Designing a minibinder against a Terrabacteria acyltransferase

The site on this acyltransferase from the Terrabacteria group is built mostly of strands and loops, with greasy side chains lying among glycines and polar or charged groups. A binder has to cover the nonpolar surface without stranding polar atoms that would otherwise bond to water. All structures and binding outcomes here are computed predictions, not experimental measurements.

The target sequence, possibly one domain of the enzyme: MQITHGKHIRCGKNVKFEDFSEIHGLCSDGLNFGDYVTISRGVMIRPSSYYGGDYGIGLTMGEHSSIGPYGYIGCSGKITIGKNVMFGPKCSLFAENHVFSDTECSIKSQGVQRKGITIEDDCWIGSNVTILDGVTIGKGSVIGAGTLVTKDIPADSIIVDKREKSIRNR

The 78-residue starting binder, which is the first running best: GSGEPVVIPVKKSNLTEKEAKEQLLALLDRGADEVEVLVFIGRNVFALRRILREHGFEEAPASAAPLRDRLREVLARQ

Co-folded model of the target and the binder:
Amino acid sequence: MQITHGKHIRCGKNVKFEDFSEIHGLCSDGLNFGDYVTISRGVMIRPSSYYGGDYGIGLTMGEHSSIGPYGYIGCSGKITIGKNVMFGPKCSLFAENHVFSDTECSIKSQGVQRKGITIEDDCWIGSNVTILDGVTIGKGSVIGAGTLVTKDIPADSIIVDKREKSIRNR
Amino acid sequence: GSGEPVVIPVKKSNLTEKEAKEQLLALLDRGADEVEVLVFIGRNVFALRRILREHGFEEAPASAAPLRDRLREVLARQ
């Protein structure tokens, strides 16, 4: 486990950081972990912008939530994870995006968007899920493994991306 | 080739943890596919939250068979 800027990291009771996790606390809102949160093996939590610039915002996780092994939490924009949210292994959250508004400028000169990511209570996120900036996943939703989530997900919903449309008749 | 993910709304059940576990085992025993299993889990996420929380899932493959095997293993330890 590697921790930097630990004074900005706040933990409830029984928060677990497993081996080889990297937890970086340099962000304006800090990293806030509710009771019984688990940060699994090899998870990386980084509020730093990939593209440079100001400090990132940070992460809040509600009680009894977990991030599965080798997950990546890019909390340059604010990431809010509710209670009882579970991630399978190798999920990636990217709460920042590059603005492409002028093809004559370099990518770094065009700025960064940080809309944030919100995952409401009681979601189950399958393994190898990627969630992009600006997404809200509504409470009680289940995201199938391997999904790329680019748009908001309503509450009480299932996401699948491994088949042709699920209502196709034979 | 896959397009956008399919979003399936579900209505939450009022099953207890015990009832949800039993019905999930029955679903798995009859060979339900991945979508059917995910729909059941989505309907019962509140009742199943302890079981799901206690077991991180291995990397789920593209098919339901490894998910079913993992869930069966987890449920057998209850």

1. I8P/L38E changes two binder positions. Ile8, in the first strand, pairs its backbone with target Ile158, while Leu38, in the second helix, grazes target Trp124, Val142, Gly144, Ile158 and Val160. The design is a poorer predicted binder and is dropped. The model cannot place it reliably. Proline lacks the amide hydrogen used in strand pairing, and glutamate brings charge to a nonpolar patch, so either could be responsible.

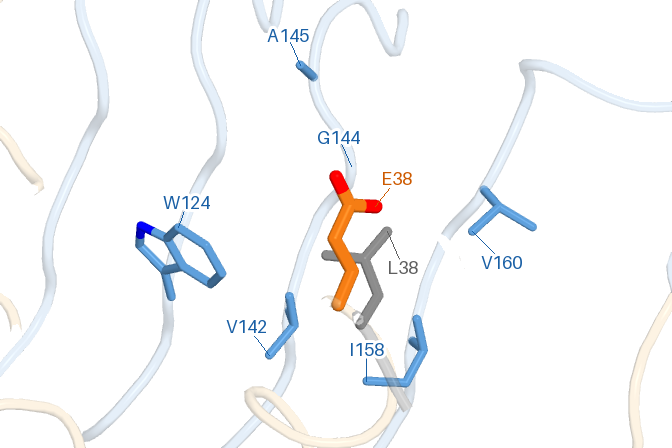
L38E overlaid on the earlier pose, with the old side chain gray, the new one orange and target residues, including Trp124, Val142 and Ile158, blue. Throughout, dashed lines are the polar contacts of just the one model drawn; a bond that most other predictions lack is treated as absent in the text.

2. I8V shortens the strand residue that pairs with target Ile158. Predicted binding is about the same, and the swap is not kept. The backbone bond survives, as expected of a good strand former, though the pose shifts: binder Lys12 loses its salt bridge to target Asp156, and binder Arg53 leaves target Met86.

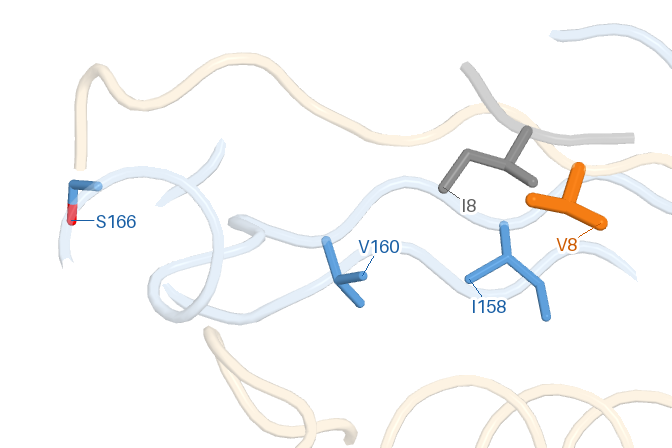
I8V beside target Ile158, Val160 and Ser166.

3. L38V/P61Q alters the helical leucine that skims the target around Val142, plus a loop proline with no lasting contact. By the model, this design is less likely to bind, so the start remains the running best. No dependable pose emerges. Valine's shorter reach and weaker helix preference may matter, but so may a loosened loop.

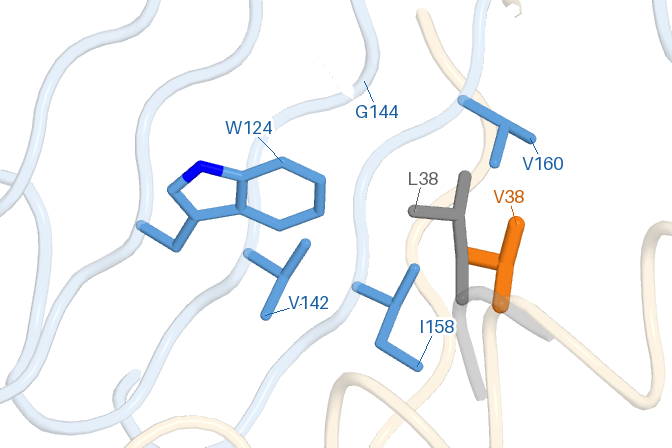
L38V near target Trp124, Val142, Gly144 and Ile158.

4. A62G removes the methyl from a loop alanine that has no steady partner on the target. The prediction hardly moves, and alanine stays. The glycine just brushes target Ala145, apparently too lightly to matter.

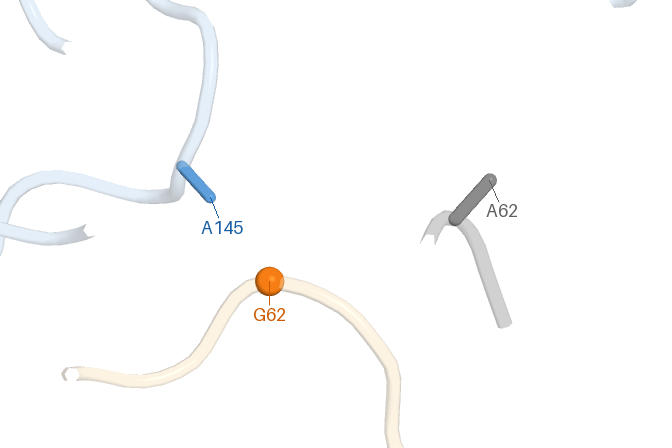
A62G near target Ala145, with the old binder overlaid on the new pose.

5. L52K replaces a second-helix leucine that rests on target Met86 and Trp124. The result is a poorer predicted binder and is set aside. It has no reliable placement, probably because covering a thioether and an indole with lysine means stripping water from a charge.

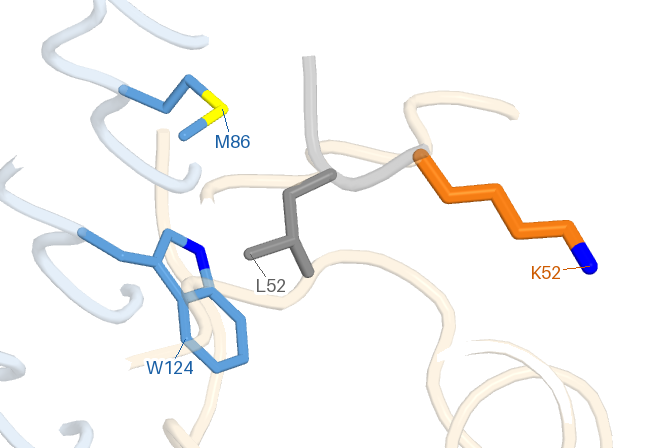
L52K overlaid on the earlier pose, beside target Met86 and Trp124.

6. E59H swaps a loop glutamate in glancing contact with target Pro89, Ser127 and Asn128. The model finds binding about equally likely, and the running best stands. Histidine settles against target Pro69 while binder Phe57 comes off target Trp124, so one contact may simply offset the other.

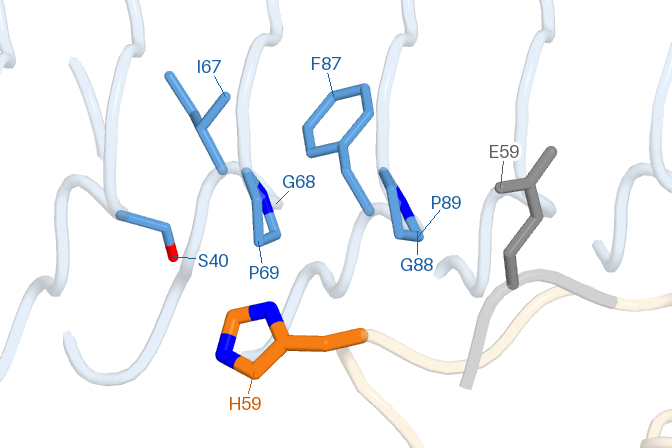
E59H near target Pro69, Phe87 and Pro89, with the old binder overlaid on the new pose.

7. V45Y/L52V/E59M involves two second-helix positions and the loop glutamate. Binder Val45 grazes target Asp122 and Gly140, Leu52 covers target Met86 and Trp124, and Glu59 skims the target near Pro89. This is a comparable predicted binder and is not carried forward. In a shifted pose, the tyrosine lies against target Asp122 and bonds to the target backbone at Asn84, the valine keeps leucine's partners, and the methionine reaches Trp124. Losses may cancel these gains: binder Phe57 leaves Trp124, and binder Glu4 gives up its salt bridge to target Lys151.

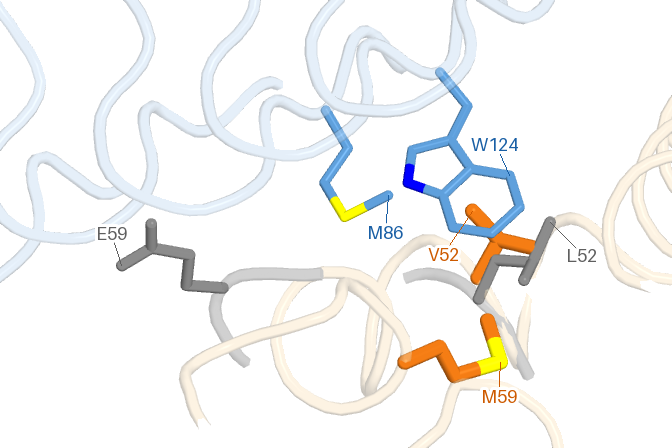
E59M and L52V beside target Met86 and Trp124, with the old binder overlaid on the new pose.

8. L52I/R53P/E59D changes the same leucine and glutamate along with helical Arg53, which leans on target His64 and Met86 and hydrogen-bonds to target Asn84. Binding is less likely, by the model, and all three swaps are discarded. There is no trustworthy pose to inspect. I suspect the proline, which removes arginine's side chain and tends to break helices, but its effect is not isolated.

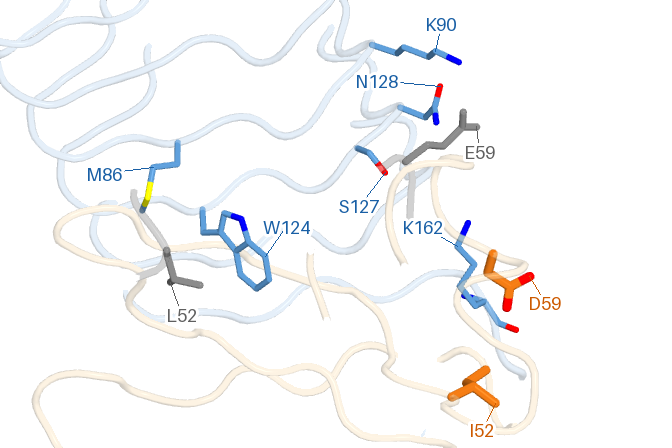
E59D and L52I overlaid on the earlier pose, near target Met86, Trp124 and Ser127.

9. F57Y adds a hydroxyl to a loop ring that sits against target Trp124. The design is neither a better nor a poorer predicted binder, so phenylalanine stays. Tyrosine only grazes the indole, suggesting that close packing from this position is dispensable.

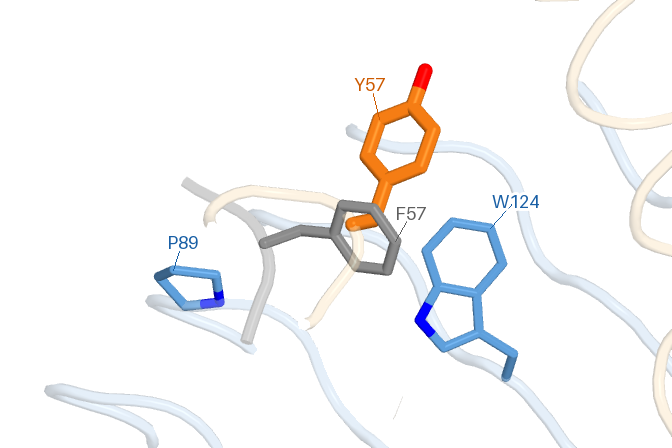
F57Y beside target Pro89 and Trp124.

10. P5V/F46S/R49I spans the first strand and second helix. Pro5 rests on target Thr147 and Ile159, Phe46 lies against target Asp122, and Arg49 skims target Asn84, Met86 and Asp122. This is a far better predicted binder and becomes the running best. The pose shifts, with the valine on Ile159, the serine hydrogen-bonding to Asp122 and through its backbone to Asn84, and the isoleucine nestling against target Asn84, Met86, Asp122 and Trp124. Binder Glu4 trades target Lys151 for Lys162, gaining backbone pairing as well as a salt bridge. Plausibly valine regularizes the strand, serine suits a carboxylate better than a phenyl ring does, and isoleucine buries nonpolar surface, though the credit cannot be divided.

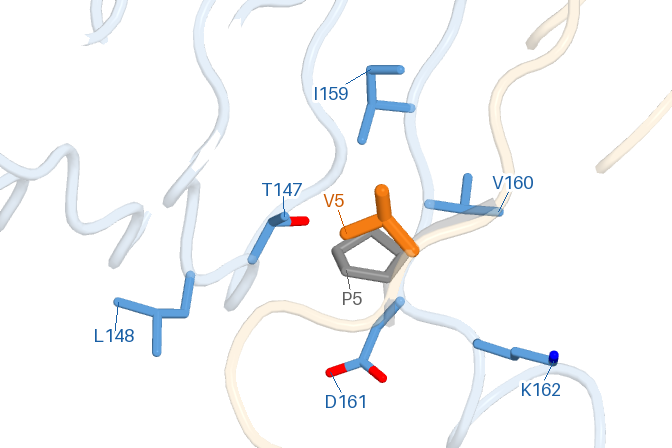
P5V among target Thr147, Ile159 and Lys162.

11. E58N puts a shorter, neutral side chain at a loop position that lightly touches target Ser40, Pro69, Met86, Gly88 and Pro89. The design is more likely to bind, by the model, and takes over as the running best. Asparagine makes similarly faint contacts, along target Met86 to Pro89, so these do not explain the gain. Shedding a charge beside uncharged surface may help.

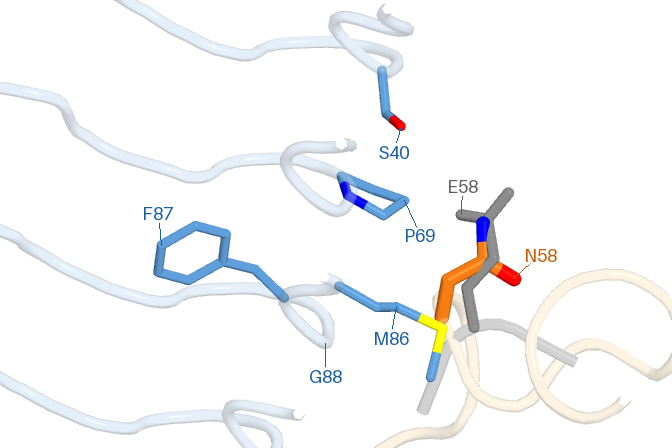
E58N near target Pro69, Met86, Phe87 and Gly88.

12. E4Y/V6Y/E59F introduces three aromatic rings. Glu4, just before the strand, pairs with target Lys162; Val6, within it, pairs with target Val160 and lies against both; loop Glu59 now rests on target Pro69. A far poorer predicted binder results, and it is dropped. The model finds no convincing pose. Bulky rings might crowd the strand pairing, although any of the three could be at fault.

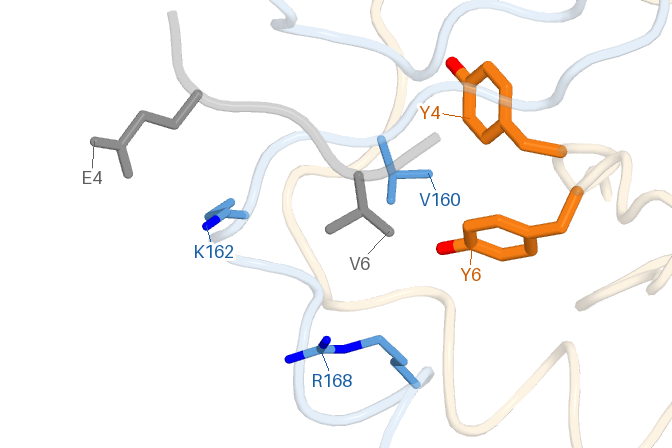
E4Y and V6Y overlaid on the earlier pose, beside target Val160, Lys162 and Arg168.

13. I49A/E59D trims helical Ile49, currently against target Asn84 and Asp122, and loop Glu59, against target Pro69. By the model this design is much less likely to bind, and neither swap is kept. The alanine merely brushes target Met86, and binder Ser46 loses its packing with Asp122. The aspartate moves to target Gly126 and Ser127, hydrogen-bonding to the latter. Lost bulk at position 49 is a plausible cause, but aspartate may contribute.

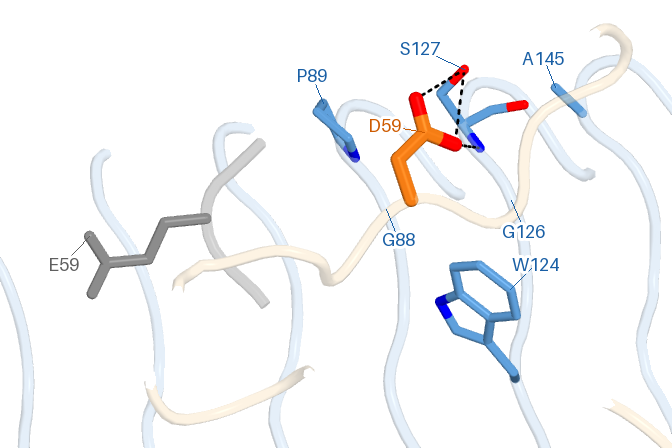
E59D near target Trp124, Gly126 and Ser127, with the old binder overlaid on the new pose.

14. V6I/V39A enlarges the strand valine lying on target Val160 and Lys162 and shrinks a second-helix valine that grazes target Ile158. The pair makes a much poorer predicted binder, leaving the running best in place. Both new residues keep the old contacts, which therefore offer no explanation. Packing within the binder may suffer.

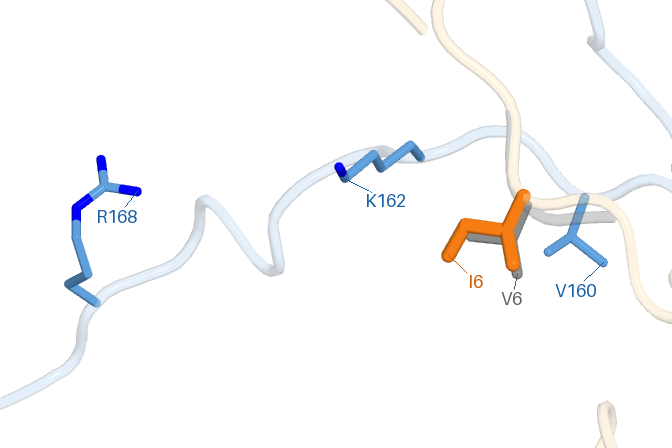
V6I beside target Val160, Lys162 and Arg168.

15. G42K adds a side chain where the second helix skims target Gly140, Val142 and Ile158. The model makes binding far less likely, so glycine stays. No reliable pose is found. The likely reason is that glycine lets the helix approach closely, leaving no room for a long, charged lysine.

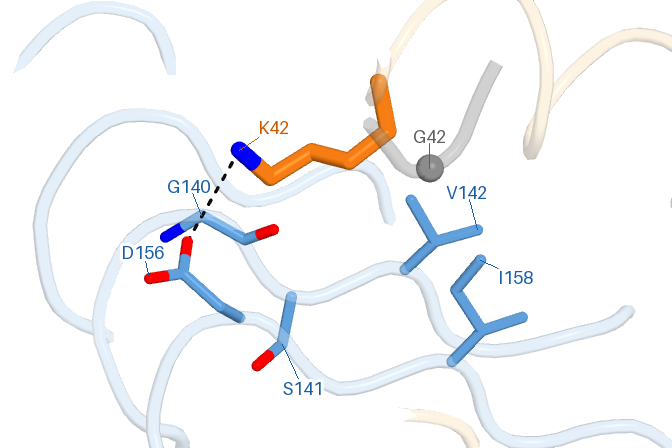
G42K among target Gly140, Val142, Asp156 and Ile158.

16. A64K/P66A changes two third-helix residues, neither in steady contact with the target. The design is a far better predicted binder and is the new running best. The new residues also stay off the target, yet contacts appear elsewhere: binder Ser2 bonds through its backbone to target Asp161, and binder Leu38 and Ile41 settle on target Gly144 and Val142, respectively. The effect seems indirect, perhaps from a more regular helix or a more soluble surface, and neither swap is tested alone.

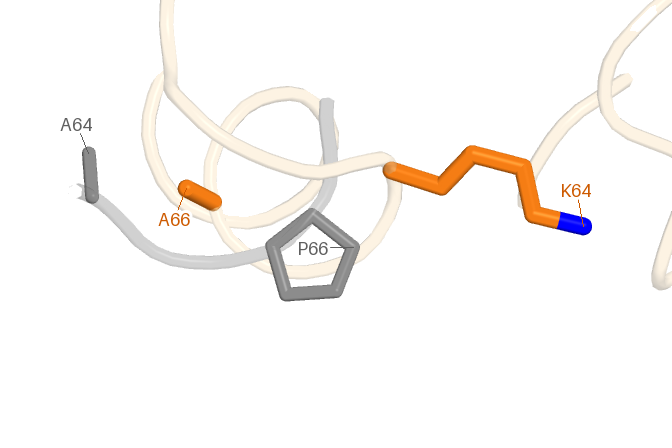
A64K and P66A, with the old binder overlaid on the new pose and no target residue near enough to draw.

The overall best is design 16, which carries P5V/F46S/R49I/E58N/A64K/P66A. It is a far better predicted binder than the start, with a confidently modelled interface.

Its sequence: GSGEVVVIPVKKSNLTEKEAKEQLLALLDRGADEVEVLVFIGRNVSALIRILREHGFNEAPASKAALRDRLREVLARQ

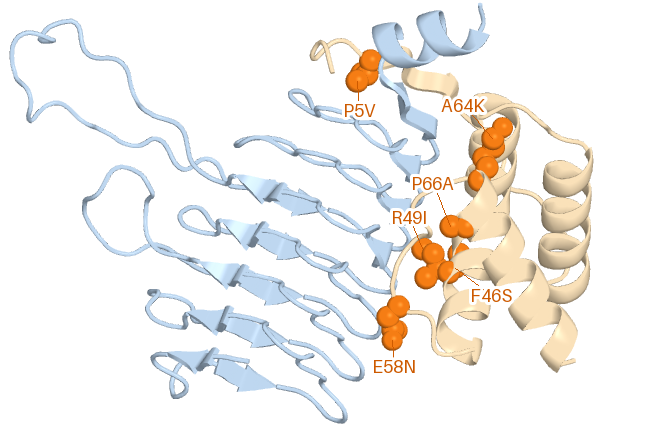
The whole final complex, with the target pale blue, the binder pale orange and side chains that differ from the start as orange spheres.

The predictions favor a binder that extends the target's sheet, pairing the backbones of binder Glu4, Val6, Ile8 and Val10 with target Lys162, Val160, Ile158 and Asp156. Compact, branched side chains suit the middle of this strand, and binder Lys12 adds a salt bridge to Asp156. Alongside, they favor a helix whose aliphatic residues at 38, 39, 41, 45, 49 and 52 cover the target around Met86, Trp124, Val142 and Ile158. That helix keeps glycine at 42, a small polar residue at 46 beside target Asp122, and arginine at 53 reaching target His64 and Ser66. In the following loop, neutral asparagine is preferred to glutamate at 58, while 57, 59 and 62 tolerate some change. The third helix matters even at positions away from the target.

The clearest thing to avoid, by the model, is lysine at 42 or 52. Combined swaps also argue, less firmly, against proline at 8 or 53, larger residues at 6, replacing leucine at 38, and cutting 39 or 49 back to alanine.